User: Which surface does this minibinder cover on the copper chaperone PCu(A)C from Gynuella sunshinyii?

Target: MVVGFAVAGGNLSLIDAWVREVPPVMQNSAIFFTVKNDSDEDRIIVSASTEVASLTQVHEHKMVDGLMKMREVKAGVKIPAHSSVMFKPGGYHVMLIKLSKPLPVGTEVELTLTFDDGSTLVQNVRVRPDSQLHTNDSN

Starting binder: MKKFYGLSFTFKSEKEAEKAARRLEKLFRELKKKYGVDFLIEIADQPKPDGSRTFTVLVYWYQ

Modelled complex:
């Protein structure tokens, strides 16, 4: 059996993954993380899913004329071989749309990422306060 | 202890969503300067099943 059989399955990981706390009445949230690809092959995140939202999508933040806008990245996000890509506030993120329940700090959400080769990465991700809300004083 | 708040406003027009977001940004920048209110304003561009689009202004803040 070839090296790719064992190595490809174990070489993608999430680092510092967290779910944005939102006020209980809000129906949308987001998941952020760094995805690390320790394999010899590029991978593309093509979709995401959770059980806590009716729709889960890969999105990109972009600043347009001073406004932060979010749109789905339908082509997916490439994670080059031997590299990592950060999904952070102001960049890529996993959007949770129409939450089925409130997500108080400390709640765990099971995230499934699906890649272009059909493989998946499943991880429980904890809800945390969004530190970006209180640090962005650009004067 | 600070409390966490949020509001959303949905528009059919991206221009109307942008106008609302800029007015909210001006308001919350004043609140941040005077009272230390931390905030975040985002516009989500989302398709509907019928192929049309909606634009939702999301505002979150701590007070």
């Amino acid at each position: 059996m070839v090296v790719g059989f064992a190595v490809a399955g174990g070489n993608l990981s999430l680092i510092d993954a967290w779910v944005r706390e939102v006020p209980p009445v809000m129906q949308n949230s987001a998941i952020f993380f760094t995805v690390k690809n320790d394999s010899d092959e590029d991978r593309i995140i093509v979709s995401a899913s959770t059980e806590v939202a009716s729709l889960t999508q890969v999105h990109e933040h972009k600043m347009v004329d001073g406004l932060m806008k979010m749109r789905e990245v339908k082509a997916g996000v490439k994670i080059p071989a031997h590299s990592s890509v950060m999904f952070k506030p102001g960049g890529y993120h996993v959007m949770l749309i129409k939450l089925s329940k409130p997500l108080p700090v400390g709640t765990e959400v099971e995230l499934t990422l699906t890649f272009d080769d059909g493989s998946t990465l499943v991880q429980n991700v904890r809800v945390r306060p969004d530190s970006q809300l209180h640090t962005n004083d650009s004067n | 202890m600070k409390k966490f708040y949020g509001l959303s406003f949905t528009f059919k027009s991206e221009k109307e969503a942008e106008k609302a977001a800029r007015r909210l940004e001006k308001l919350f920048r004043e609140l941040k300067k005077k009272y230390g209110v931390d905030f975040l304003i985002e516009i989500a561009d989302q398709p509907k099943p019928d192929g049309s689009r909606t634009f939702t202004v999301l505002v979150y803040w701590y007070q």

Reply: It covers an exposed strand edge and nearby loops. The binder's second strand pairs with the backbone of target M68 and M70, its helix lies over target L67 and K69, and its first and third strands meet the target loop around P23. The structures are computed, and every statement about binding is a prediction from them, not a measurement.

User: Do E18V, D38L and I43F together push affinity up or down?

Reply: Down, by prediction. In the starting binder, helix residue E18 forms a salt bridge with target K69, strand residue I43 rests against target L67 and K69, and loop residue D38 touches target L133. Valine cannot keep that bridge, and phenylalanine may crowd the strand, but the mutant has no reliable pose to show which matters.

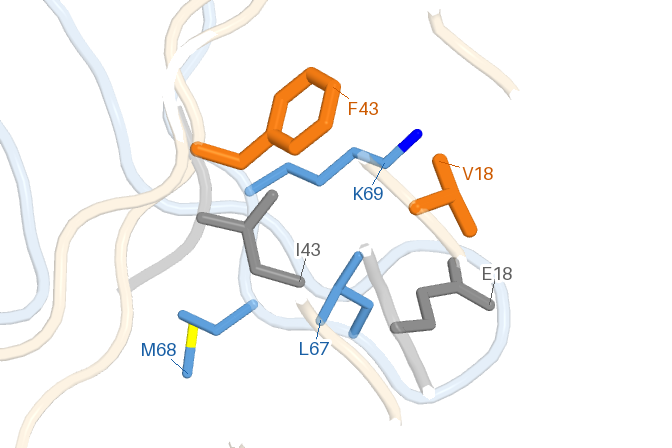
I43F and E18V beside target L67, M68 and K69, with old side chains gray, new ones orange and target residues blue. Only one of the repeated predictions is pictured each time, with dashes for its possible hydrogen bonds; the text counts only contacts that most of the models share.

User: Does the K32R mutant gain or lose affinity?

Reply: Neither is predicted. This helix lysine only grazes target N136, and arginine finds no lasting partner. The starting sequence remains the working design, meaning the best so far.

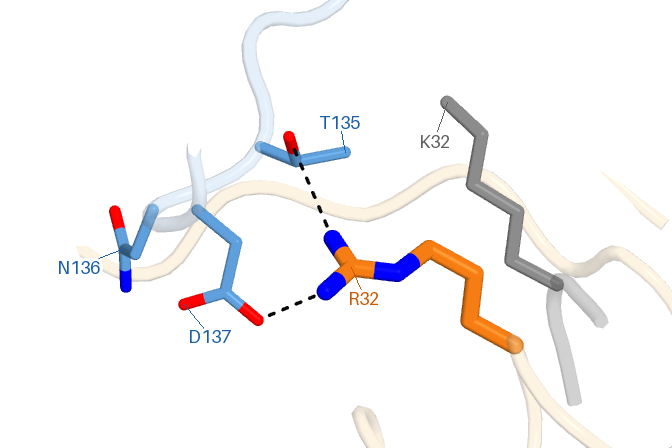
K32R near target T135, N136 and D137.

User: Is the binder improved by G6N?

Reply: It appears not; predicted binding worsens. G6, on the first strand, skims target P23, V25 and M26. There may be too little room for asparagine, though the mutant cannot be placed with confidence.

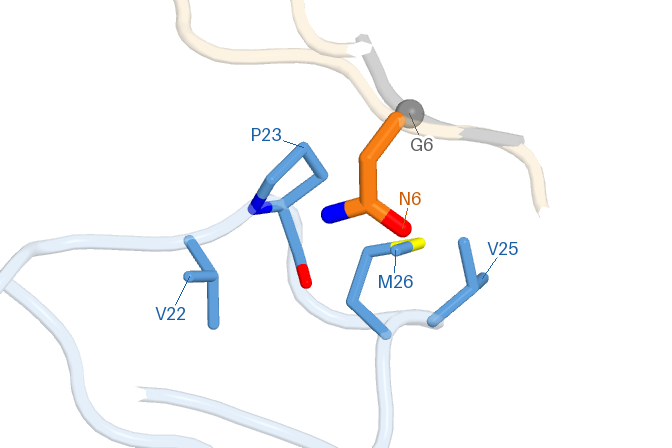
G6N laid onto the earlier pose, with target V22, P23, V25 and M26.

User: Where does Y5W with D38E land relative to the working design?

Reply: On par, as modeled. First-strand position 5 only brushes target P23 with either ring, and the longer acid at 38 loosens its contact with target L133 at no apparent cost.

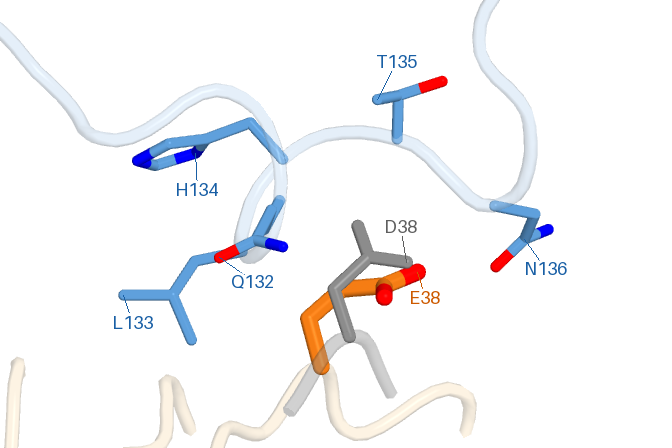
D38E near target Q132 through N136.

User: True or false: Y5H with E25Q changes binding very little.

Reply: False; predicted binding improves. Helix residue E25 hardly reaches the target, whereas Q25 hydrogen-bonds to the backbone of target G66. An amide can donate a hydrogen bond where a carboxylate cannot, which may explain the gain, since H5 still just brushes target P23. Neither mutation is tested alone, however. Both enter the working design, although binder E14 and D45 lose their salt bridges to target R71.

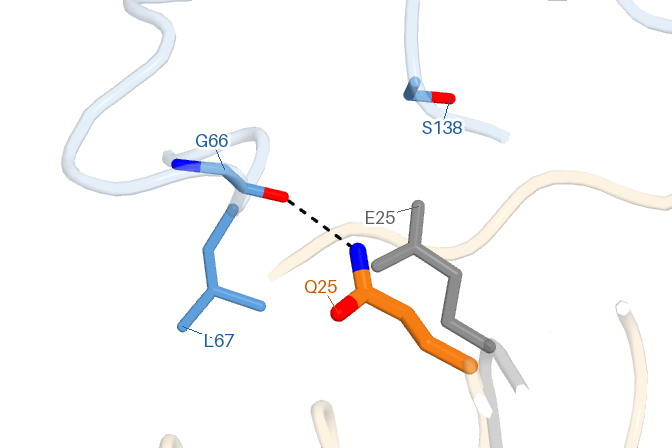
E25Q with target G66, L67 and S138.

User: What is the verdict on E14Q with Y60Q: help, hindrance or neither?

Reply: A predicted hindrance. Neutralizing helix residue E14 removes its salt bridge to target K69. On the third strand, Y60 covers target V22, P23 and M26, while glutamine loses V22. Either the missing charge or the missing ring could be responsible.

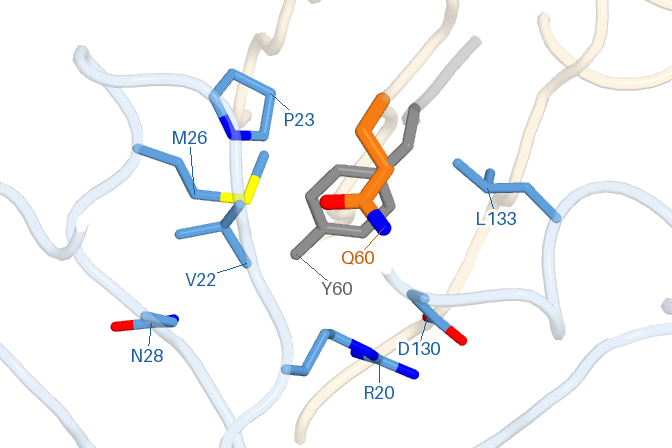
Y60Q with target V22, P23, M26 and their neighbors.

User: Do E18N and R29H move affinity up or down?

Reply: Neither direction, the model suggests. N18 stays against target L67 and replaces the salt bridge to target K69 with a hydrogen bond, so a neutral polar group may suffice there. Helix position 29 remains marginal, near target N139.

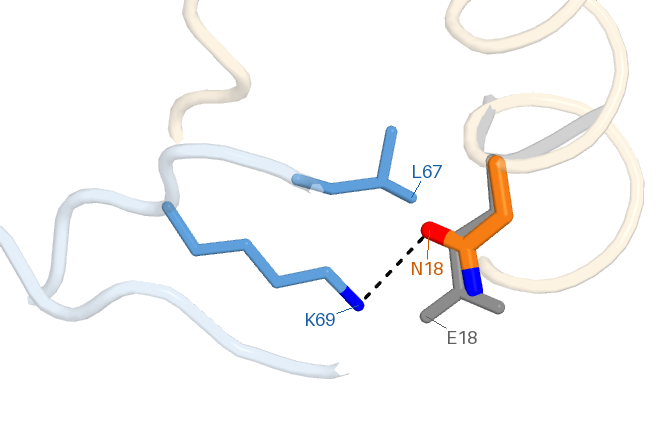
E18N beside target L67 and K69.

User: Does the mutant with R22W, L40Q and A44V gain or lose affinity?

Reply: It is predicted to lose affinity. On the helix, W22 lies against target G66 and L67 but lacks arginine's hydrogen bond to the target D65 backbone. On the second strand, Q40 puts a polar group against target L133, and neighboring binder F39 loses its hold on target N139. These changes may outweigh V44's added packing against target M70 and M95.

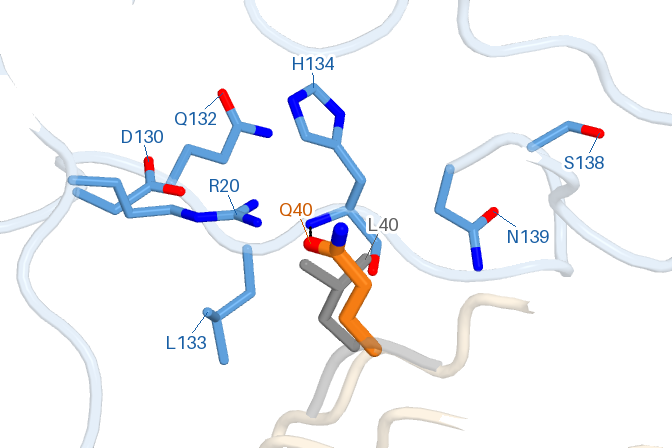
L40Q with target L133, H134 and surrounding residues.

User: Do K32H and P47M improve the binder?

Reply: Apparently not; predicted binding holds level. In the working design, K32 hydrogen-bonds to target N136 and second-strand P47 rests on target L55. Both replacements make only glancing contacts, suggesting that these outlying interactions contribute little.

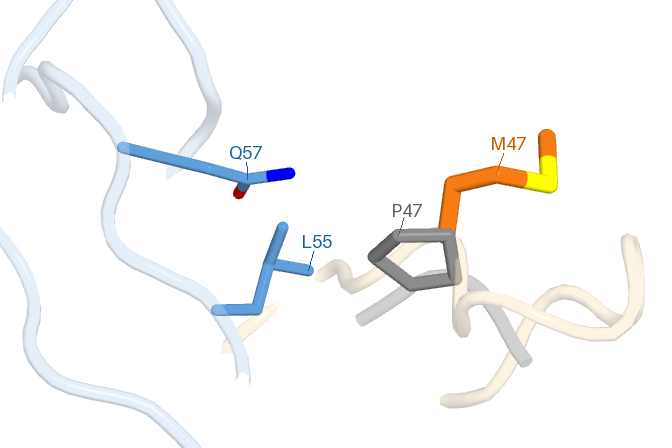
P47M near target L55 and Q57.

User: Where does I43Y land against the working design?

Reply: Far below it in predicted binding. Tyrosine keeps the backbone hydrogen bonds to target M68 and M70 and still meets target K69, but loses isoleucine's contact with target L67. Binder E42 also slips off target M68. A compact, branched side chain probably fits this strand better than a long ring, though the contact changes look modest for so large a drop.

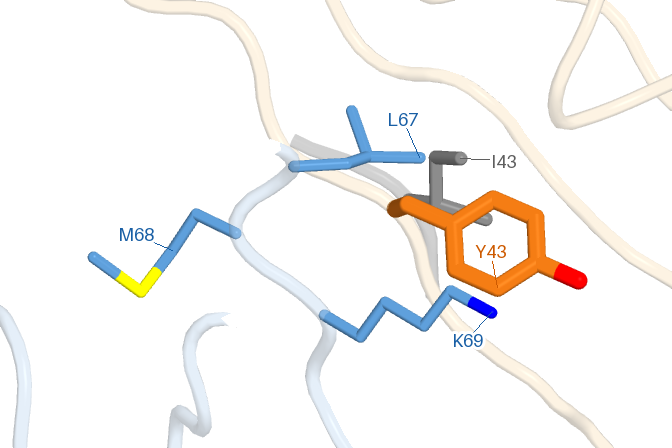
I43Y beside target L67, M68 and K69.

User: True or false: F4L makes little difference to binding.

Reply: False; modeled binding improves, and F4L is carried forward. On the first strand, leucine keeps phenylalanine's contacts with target E21, V22 and P23 while giving up target L133. Binder S8 now meets target M26, and binder D45 regains its salt bridge to target R71. The smaller hydrophobic group may let the sheet settle more comfortably.

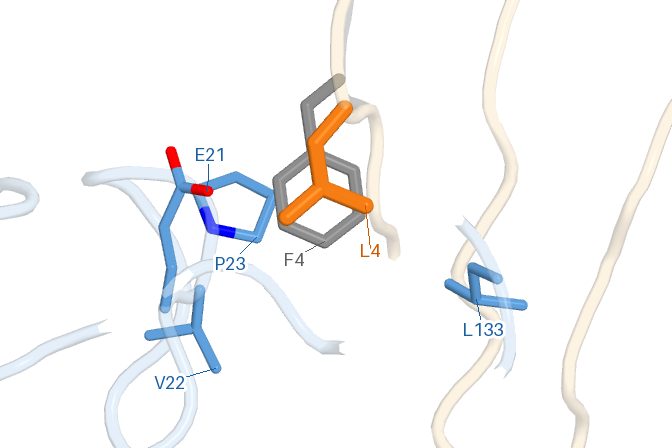
F4L with target E21, V22, P23 and L133.

User: Are A44L and Y60F a help, a hindrance or neither?

Reply: A help, by prediction, and both are kept. A44 scarcely reaches target M70 and M95, whereas leucine nestles against both flexible, nonpolar side chains. F60 loses target L133 but retains a ring over target V22, P23 and M26, so the hydroxyl seems dispensable. Filling the methionine patch is a plausible source of the gain, but the pair shares the credit.

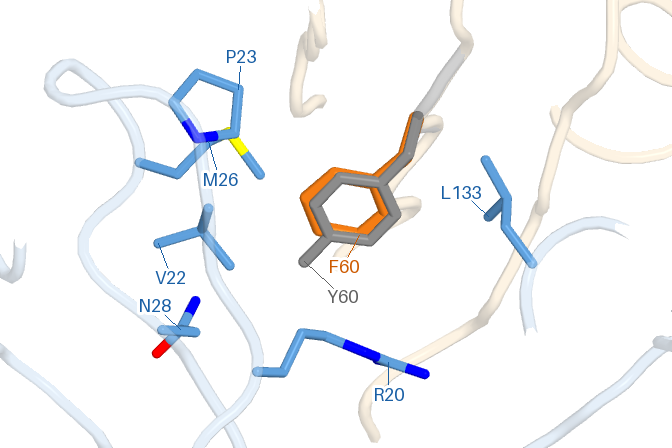
Y60F with target V22, P23, M26 and L133 among the residues drawn.

User: Do E42A, I43V and D45M send affinity up or down?

Reply: Sharply down in the prediction. All three sit on the pairing strand. A42 loses glutamate's salt bridge to target R20 and hydrogen bond to target H61. M45 loses both the salt bridge to target R71 and the backbone bond to target M70. V43 keeps its backbone pairing, touching target L67 instead of K69. The lost polar anchors seem the likeliest cause, though none is isolated.

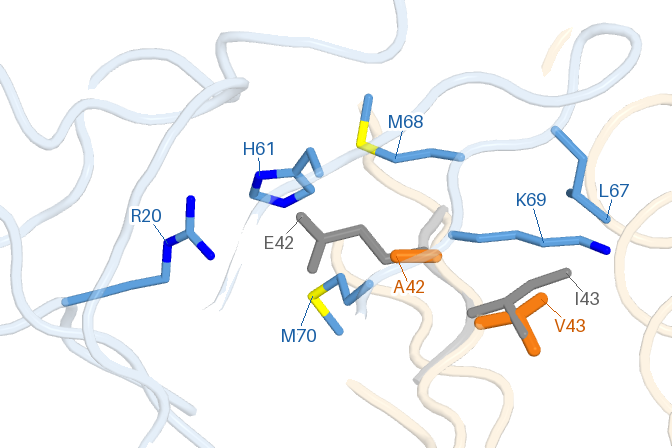
I43V and E42A with target R20, H61 and L67 through M70.

User: Is affinity gained or lost with L7M and L58M?

Reply: Neither gain nor loss is expected. First-strand position 7 still only grazes target M26. Third-strand M58 preserves leucine's packing against that methionine and adds target N28, while binder Q46 loses target I97. These conservative swaps are not kept.

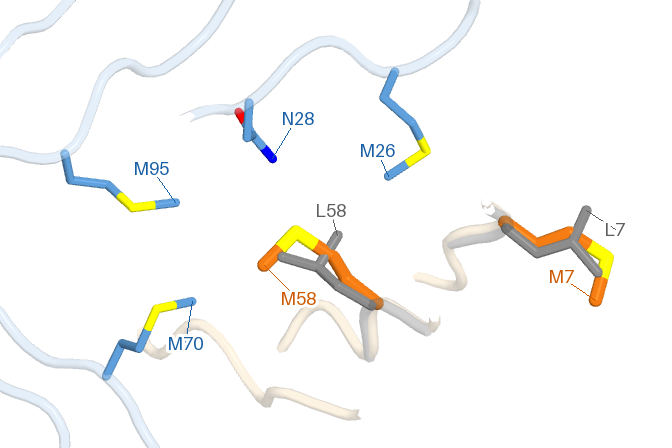
L58M and L7M near target M26, N28, M70 and M95.

User: Is the binder improved by K2R, R22Y and D38P?

Reply: It appears so from the prediction, and all three are kept. Y22 preserves both the hydrogen bond to the target D65 backbone and the contact with target L67, which binder A21 now touches too. Loop position 2 has no stable contact either way, and P38 gives up a hydrogen bond to target H134. Proline might stiffen its loop, but the contacts do not clearly explain the gain.

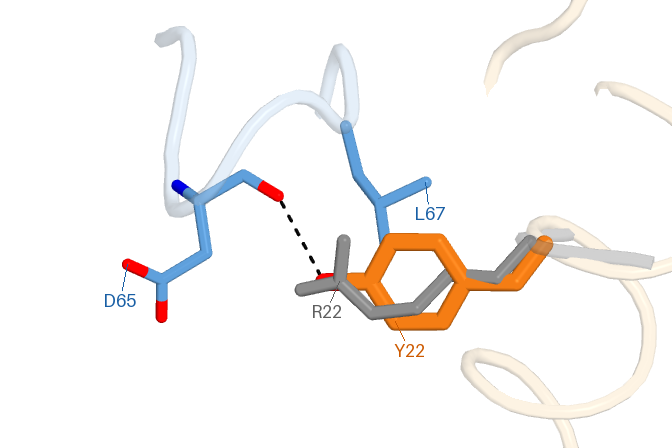
R22Y beside target D65 and L67.

User: Where does the mutant with K32R, F39L and Q46Y land?

Reply: Far below the working design, as computed. On the second strand, Q46 hydrogen-bonds to target Q57 and H59; tyrosine loses both bonds and keeps only the packing against target I97. L39 loses phenylalanine's contact with target N139. R32 gains a hydrogen bond to target T135 and is neutral alone in the starting binder, so suspicion falls on the two strand mutations.

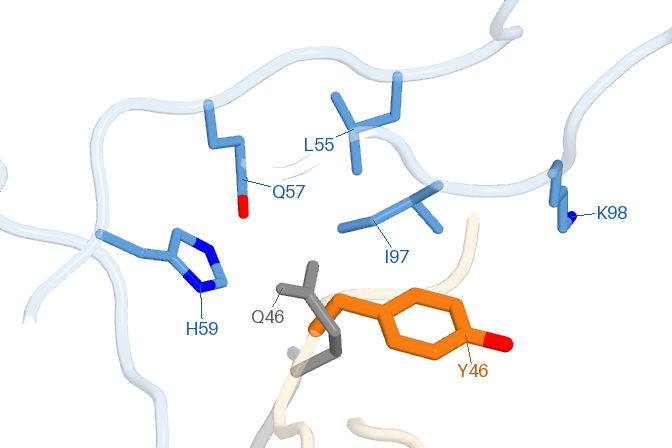
Q46Y with target L55, Q57, H59, I97 and K98.

User: Which design is best overall?

Reply: The one carrying K2R, F4L, Y5H, R22Y, E25Q, D38P, A44L and Y60F. It has a confidently modeled interface and is predicted to bind far better than the start.

Final binder: MRKLHGLSFTFKSEKEAEKAAYRLQKLFRELKKKYGVPFLIEILDQPKPDGSRTFTVLVFWYQ

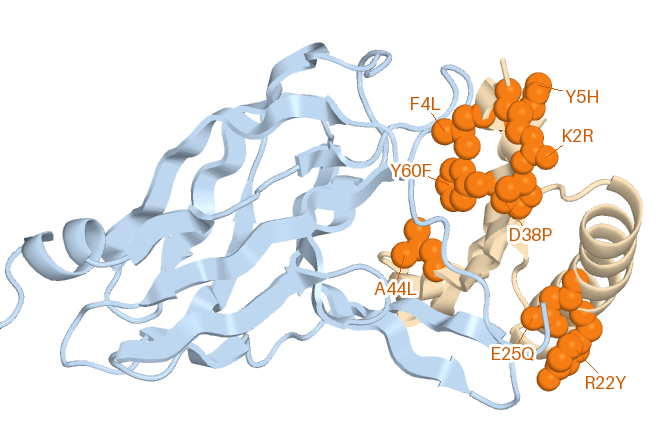
The final complex, with the target pale blue, the binder pale orange and side chains that differ from the start as orange spheres.

User: What does this target want from a binder?

Reply: The predictions favor a strand that pairs with target M68 and M70 through binder positions 43 and 45. Along it, they favor acids at 42 and 45 for target R20 and R71, isoleucine at 43, leucine at 44 for target M70 and M95, and glutamine at 46 for target Q57 and H59.

On the helix, they favor hydrogen-bond donors at 22 and 25 for the backbone of target D65 and G66, with acidic or polar partners at 14 and 18 for target K69. Against the target's P23 loop, they favor leucine at 4, glycine at 6, a nonpolar chain at 58 and an aromatic ring at 60.

The clearest things to avoid, each tested alone, are tyrosine at 43 and asparagine at 6. Combined mutants also argue against glutamine at 60 and against stripping the polar anchors from 42, 45 and 46.